# Designing a minibinder against a PIN domain-containing protein

Target: MSIVLIDTCVLTDLATPESECFPWSADTLECLDADHVFVINPIIYAECAIGYTTIEEMEAFIAHLDFSVKPLPHEALFLAGKAFLHYRKNKGLKSNVLPDFFIGAHAAVEKYLLMTRDKGRFSTYFPSVELILPFQ

Starting binder: RWAIFAEPRRKWEEMMAEVNAIVAAITGDPNPAASGKDPSTGSGRLYRELEEEAKIRLKAAMNQALAEAVAERNSPEGRRRNQ

Structure prediction before any mutation:
């Protein structure tokens, strides 16, 4: 079975049934569930937590999904730091892109598929990562 | 595990059909959902206000449903079935 790292935007879509993007995220996860294992990591957890008032509400959502929370190995942390250095050297000014580097590096090192709606977050610095993106 | 997400989506669609009907009745606008894309209109503003209220209610209901599902899974009966 292939392992899929689920990006924050996909989790947020599931938690936001009114979103125009909800159908893709929900349908794609349901379709892939037979042949894939879904995981998240602490960075994705932390980003998703922005939308919750209490940890108990967040934990109920994560527990129902039954996605494993995988720690980032040192290789992924190191790669993320180096990728961020290259971003800074290329005149990148945004500090809020650092979670992208952790998430992309985790998928690259572990050879996870990465399910996301946002190709641009990952394709420049992690071109080897196979993305699951919206059809059309 | 996926049905708990599909049900709120369906309820959302029902709620928004009701919002559309209520705004049409109050304002005379035959298509308040289209007018909601331009909040400068009176019917568009009312549509967006009711839409926002609907989002708040839906999220509270979904969070409650998830909390109840987790509590059931953690009950003595639920633990035996999951083990």
């Amino acid at each position: 079975m292939s392992i899929v790292l689920i990006d924050t935007c996909v989790l947020t879509d599931l938690a936001t049934p009114e979103s125009e993007c909800f159908p893709w995220s929900a349908d794609t996860l349901e379709c892939l569930d037979a042949d894939h294992v879904f995981v998240i990591n602490p960075i994705i957890y932390a980003e998703c937590a922005i939308g919750y008032t209490t940890i108990e509400e967040m934990e109920a959502f994560i527990a129902h999904l039954d996605f494993s929370v995988k720690p980032l190995p040192h290789e992924a942390l190191f790669l993320a730091g180096k990728a961020f250095l290259h971003y800074r050297k290329n005149k990148g000014l945004k500090s809020n892109v650092l979670p992208d580097f952790f998430i992309g590096a985790h998928a690259a090192v572990e050879k996870y598929l990465l399910m996301t709606r946002d190709k641009g977050r990952f394709s420049t610095y992690f071109p080897s990562v196979e993305l699951i993106l919206p059809f059309q | 595990r996926w049905a708990i997400f599909a049900e709120p989506r369906r309820k959302w669609e029902e709620m928004m059909a009701e919002v559309n009907a209520i705004v049409a009745a109050i304002t005379g606008d035959p298509n308040p959902a289209a007018s909601g894309k331009d909040p400068s209109t009176g019917s568009g503003r009312l549509y967006r206000e009711l839409e926002e209220e609907a989002k708040i209610r839906l999220k509270a209901a979904m969070n409650q449903a998830l909390a109840e599902a987790v509590a059931e899974r953690n009950s003595p009966e639920g633990r035996r079935r999951n083990q």

All structures and changes in binding described here are predictions; none was measured.

## The binder's N-terminus and the two contact helices

What does R1N/A67L do to the starting binder? It outperforms the start in silico and becomes the template, the design that later mutants build on and are compared with. Loop residue 1 gives up a salt bridge to target D33 and hydrogen bonds to H64 and L65. On helix 3, where alanine only grazed target A60, leucine packs against E56, E57 and A60. That added packing plausibly outweighs the losses, though neither mutation is tested alone.

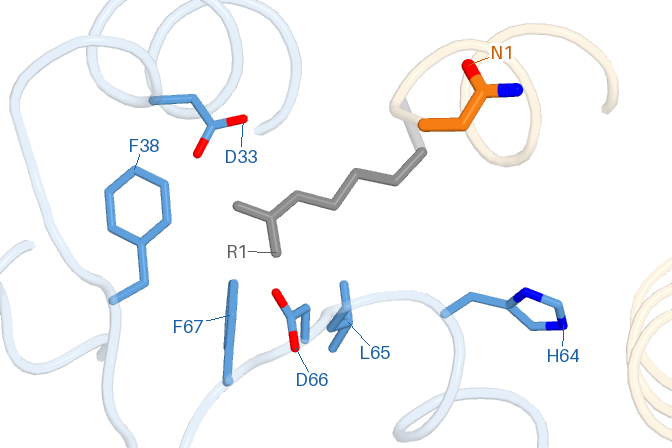
R1N near target D33, H64 and L65, with the old side chain gray, the new one orange and target residues blue. In every panel, a dashed line is a polar contact in that particular model; the description keeps to bonds found in a majority of the models.

How does R9Q/K59R fare? It is predicted to weaken binding sharply. On helix 1, R9 hydrogen-bonds to the target backbone at P17 and S19 and lies against P17, F22 and P23; the shorter glutamine keeps only F22. On helix 3, R59 trades lysine's hydrogen bond to target A15 for a salt bridge to E18, which apparently cannot compensate.

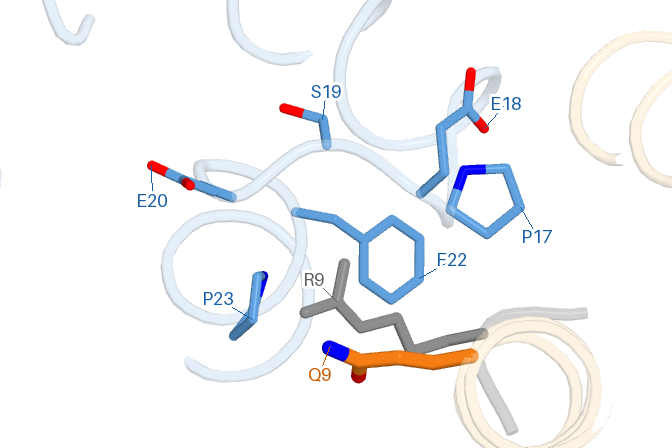
R9Q beside target P17, S19, F22 and P23.

What about F5I/V70Y? Predicted binding is essentially unchanged, so the template stays. On helix 1, isoleucine retains target H64 and L65 but exchanges F61 for F22. On helix 3, tyrosine keeps target A60 and exchanges H64 for A63. The mutations could each be neutral, or could cancel out.

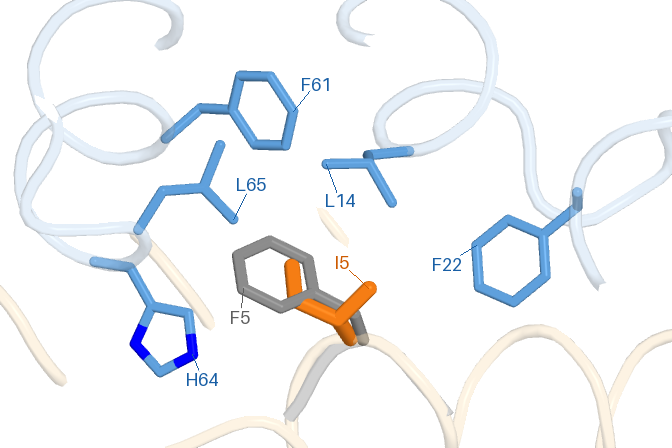
F5I among target L14, F22, F61, H64 and L65.

What follows from P8M/K59Y? This mutant outperforms the template in silico and replaces it. Methionine on helix 1 packs against target P17, as proline did. Y59 drops the hydrogen bond to target A15, but lies against T16 and E18 and hydrogen-bonds to E18. Its ring and hydroxyl seem suited to this loop, although replacing a proline may also steady the helix.

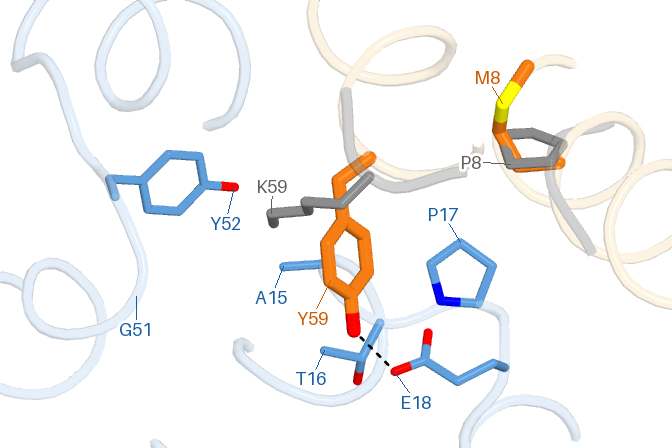
K59Y and P8M beside target A15, T16, P17 and E18.

How does W2Y/K55Q compare? It underperforms in silico and is set aside. Tyrosine in the N-terminal loop still touches target L29, E30, D33 and L65, but loses tryptophan's contact with F67 and its hydrogen bond to D33. On helix 3, Q55 hydrogen-bonds to target E18, where lysine packed. A smaller ring and a lost positive charge beside glutamate are both possible costs.

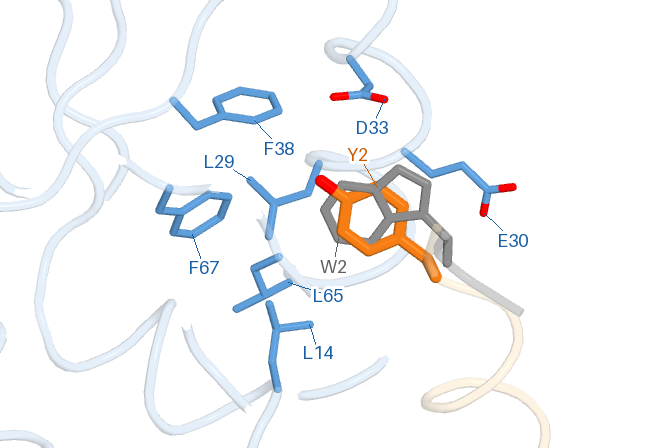
W2Y among target L29, E30, D33, L65 and F67.

## Helix 3 and the target's A60–H64 surface

What happens with L58F/L66F? Predicted binding is much weaker. F58 stays on target P17, while F66 adds A60 to leucine's partners, F61 and H64. Elsewhere, binder M62 loses target A15, and binder N1 and V70 lose contacts with H64. The bulkier rings may disturb how helix 3 sits.

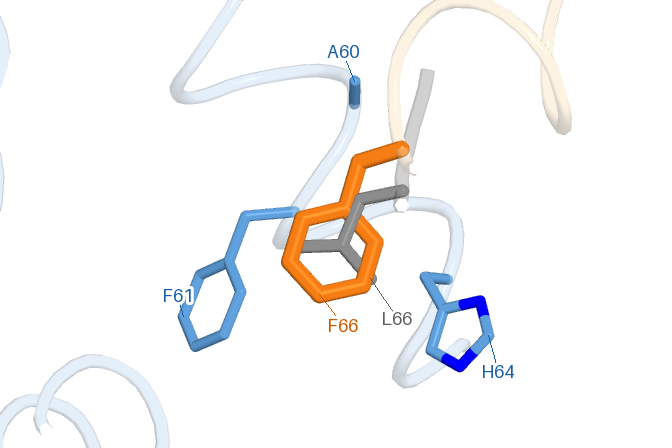
L66F against target A60, F61 and H64.

What is the effect of N63H/A69G? The pair is predicted to weaken binding. Histidine packs against target E57 just as asparagine did. Glycine removes a faint touch on target H64, and neighboring binder V70 loses A60. These changes are modest, so glycine's tendency to loosen helices may contribute.

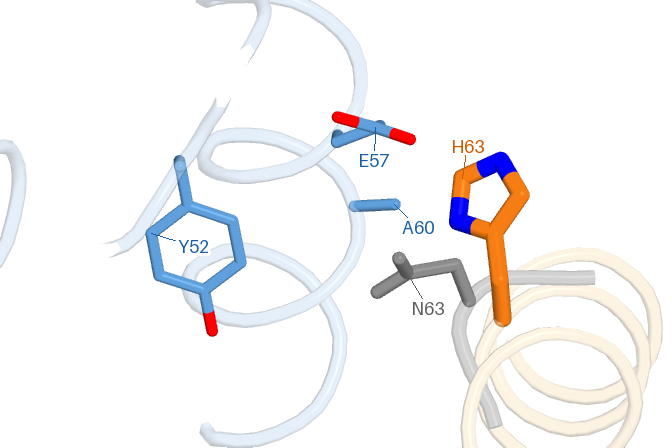
N63H near target Y52, E57 and A60.

What does V70A do alone? It performs about level with the template in silico and is not kept. Valine packed against target A60, A63 and H64, whereas alanine hardly reaches A60, and binder R73 loses its hydrogen bond to the A63 backbone. This end of helix 3 appears to contribute little.

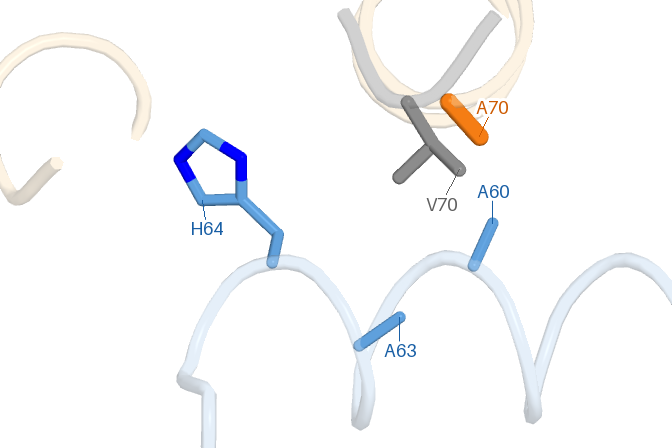
V70A facing target A60, A63 and H64.

## Helix 1 and its neighbors

How does F5Y/K55F turn out? It underperforms badly in silico, and the binder can no longer be placed reliably. In the template, F5 sits among target L14, F22, F61, H64 and L65, and K55 rests on E18. A hydroxyl may fit poorly in that largely nonpolar pocket, but the loss of lysine could also matter.

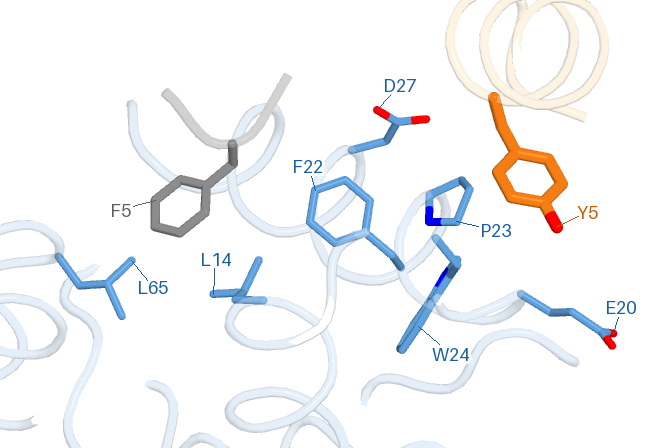
F5Y laid onto the template's pose, near target L14, F22, P23 and L65.

What comes of I4L/L67F? Predicted binding holds steady, and the template is retained. On helix 1, leucine packs against target H64 as isoleucine did. Binder F67 extends leucine's contact with target A60 to E56 and E57, and binder N63 gains a hydrogen bond to E57. The extra contacts bring no net benefit.

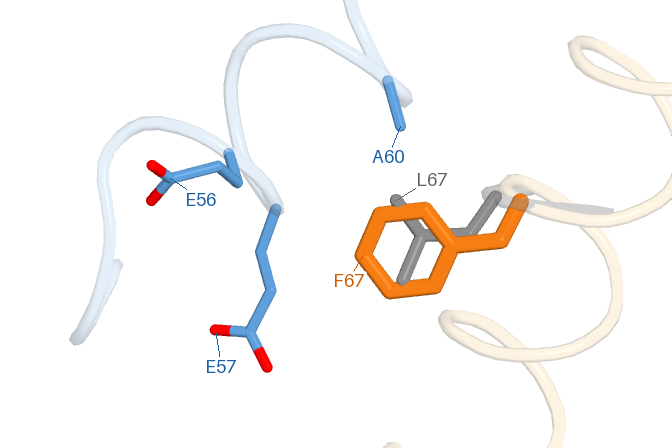
L67F against target E56, E57 and A60.

What about W12N? This single mutation is predicted to weaken binding greatly. Both side chains pack against target E18 from helix 1, so the contacts alone do not explain it. Tryptophan's broad ring may cover more of the target loop or support the binder's own fold.

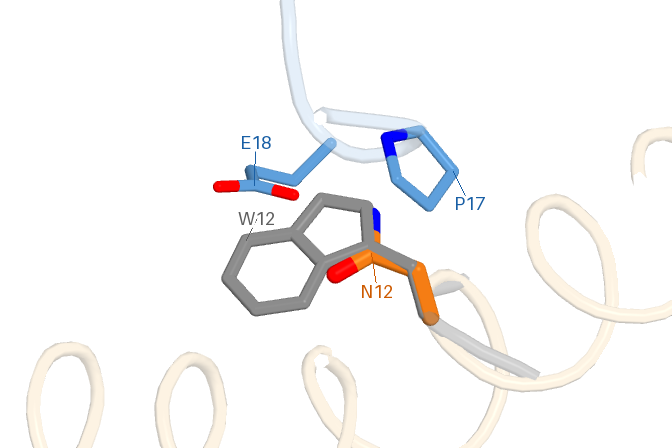
W12N beside target P17 and E18.

How does F5E perform? It falls far below the template in silico, with no trustworthy bound arrangement. Glutamate replaces the ring that sat among target L14, F22, F61, H64 and L65. Burying a charge there would mean shedding water with little in return, a likely reason for the drop.

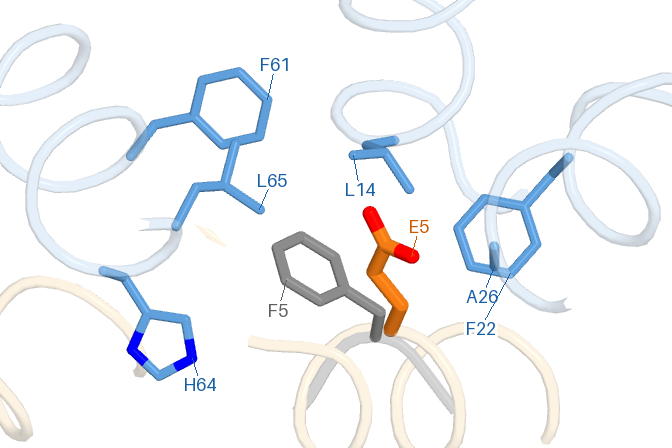
F5E laid onto the template's pose, among target L14, F22, F61, H64 and L65.

And F5I on its own? It is predicted to strengthen binding and becomes the template. Isoleucine keeps target L14, F22 and H64 while releasing F61 and L65. Binder I4 and I5 gain backbone hydrogen bonds to H64, replacing that of N1. Binder W2 leaves target F67 and its bond to D33, gaining F38 and a bond to the L65 backbone. A smaller nonpolar residue seems to let this end settle differently. The earlier tie with F5I involved V70Y and an older template, either of which could have masked the gain.

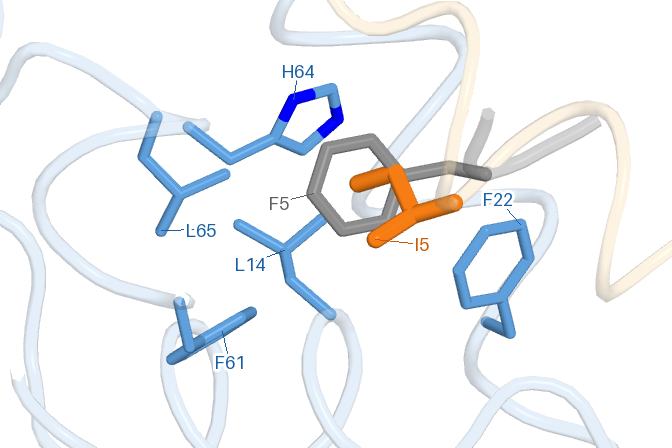
F5I with target L14, F22, F61, H64 and L65.

What does A3R change? Next to nothing in silico, so it is not carried forward. At the start of helix 1, arginine only brushes target H64, as alanine did, and its charge finds no partner on the target.

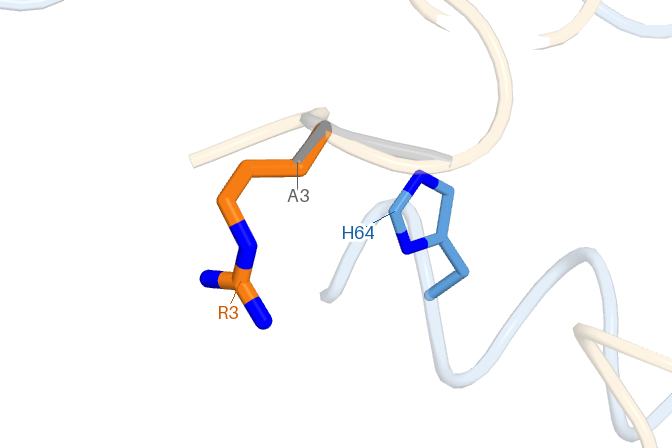
A3R near target H64.

## Around the target's loop and the E57–L65 stretch

How does L66F/L67M fare? It is predicted to weaken binding substantially. F66 touches the same target residues as leucine, A60, F61 and H64, while binder position 67 moves from E57 to A60. Farther away, binder W2 and I4 lose their hydrogen bonds to target L65 and H64, and I5 loses L14. Added bulk may unsettle the N-terminal fit.

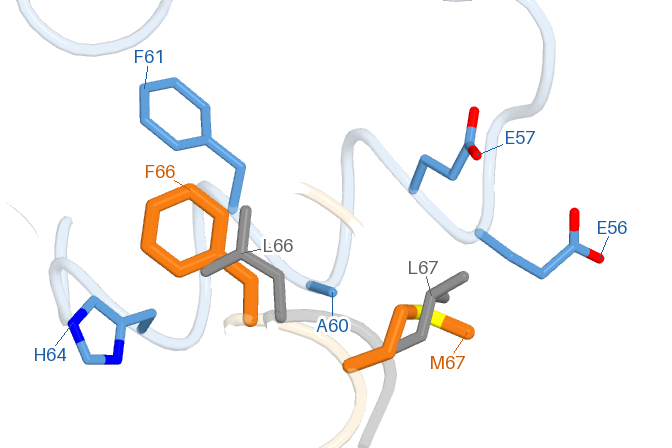
L66F and L67M facing target E56, E57, A60, F61 and H64.

What results from W2Y/R9M? The mutant underperforms severely in silico and has no dependable placement on the target. In the template, W2 covers target L29, E30, D33, F38 and L65, while R9 bonds to the backbone of P17 and S19. Methionine's side chain cannot donate those hydrogen bonds. Both positions have featured in earlier losses, though never alone.

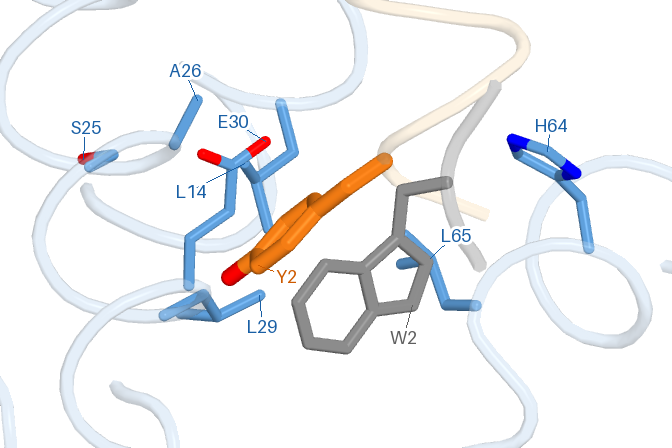
W2Y laid onto the template's pose, near target L14, L29, E30 and L65.

Where does Y59V/N63D land? Below the template, with weaker predicted binding. Valine loses tyrosine's packing on target T16 and E18 and its hydrogen bond to E18. Aspartate still touches target E57, but brings two negative charges together. Either lost reach or repulsion could explain the decline.

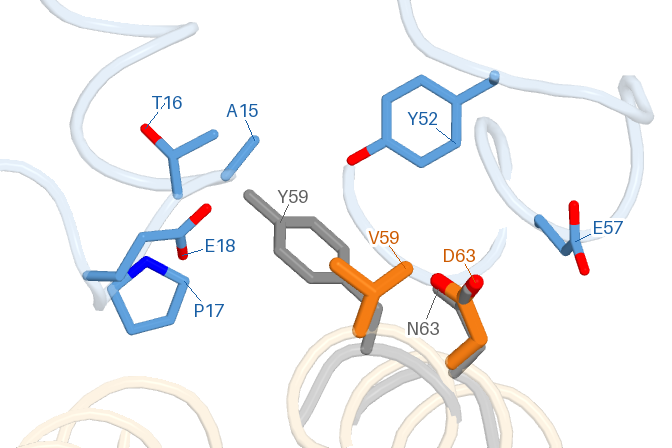
Y59V and N63D near target T16, E18 and E57.

What does I4L/L67V do? It underperforms by a wide margin in silico. Leucine still packs on target H64, but binder positions 4 and 5 both lose their backbone hydrogen bonds to it. Valine leaves target E57 and scarcely meets A60. I4L was tolerated alongside L67F, which casts suspicion on the short valine, although that template lacked these backbone bonds.

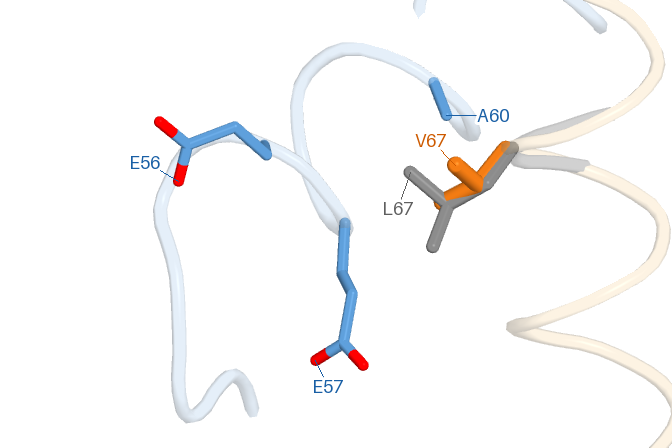
L67V facing target E56, E57 and A60.

What is the outcome of Y59F/L66F? Predicted binding weakens markedly. Without the hydroxyl, binder F59 leaves target T16 and E18 for Y52. F66 keeps leucine's partners, yet binder W2 and I4 again lose their hydrogen bonds to target L65 and H64. Every mutant containing L66F does far worse, suggesting that the ring is too bulky, though it is never tested alone.

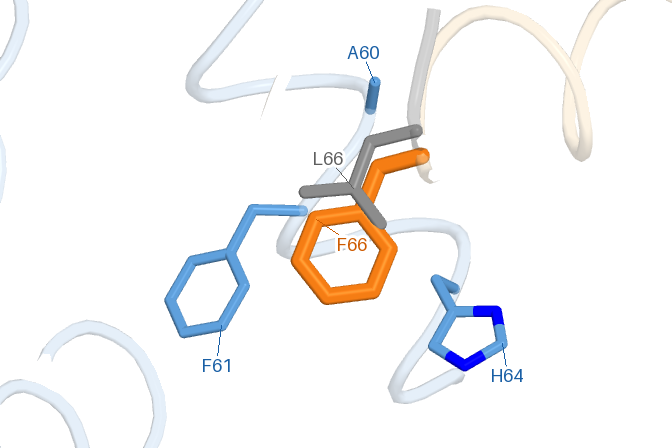
L66F with target A60, F61 and H64.

## What the target wants from a binder

The best design carries R1N/F5I/P8M/K59Y/A67L. It far outperforms the starting binder in silico, and its interface is predicted with confidence.

Final binder: NWAIIAEMRRKWEEMMAEVNAIVAAITGDPNPAASGKDPSTGSGRLYRELEEEAKIRLYAAMNQALLEAVAERNSPEGRRRNQ

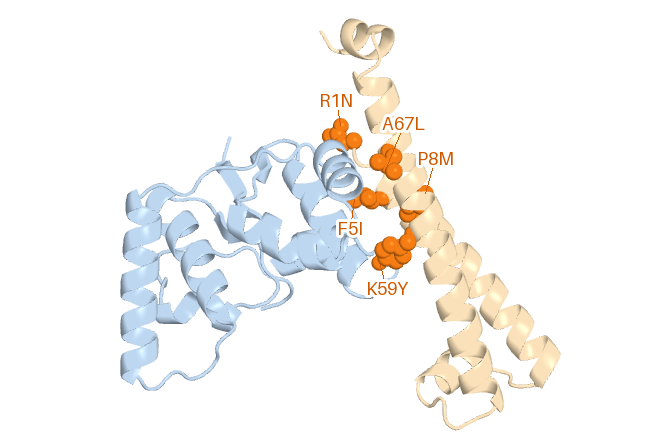
The final complex, with the target pale blue, the binder pale orange and side chains that differ from the start as orange spheres.

At the binder's N-terminal end, the predictions favor tryptophan at position 2, spread over target L29, E30, D33, F38 and L65. Position 5 prefers a nonpolar side chain against target L14, F22 and H64, with isoleucine ahead of phenylalanine. Isoleucine at position 4 accompanies it in backbone bonding to H64.

Along the target's T16–S19 loop, they favor binder R9 for backbone hydrogen bonds, and W12 and Y59 against E18, with M8, L58 and M62 around P17. Farther along helix 3, they favor leucine at 66 on target A60, F61 and H64, and leucine at 67 and neutral asparagine at 63 beside E57. Binder positions 3 and 70 appear tolerant.

The clearest changes to avoid are glutamate at position 5 and asparagine at 12, each costly alone in silico. Paired mutations also argue, less directly, against tyrosine at 2 or 5, replacing R9 or Y59, aspartate at 63, phenylalanine at 66 and valine at 67.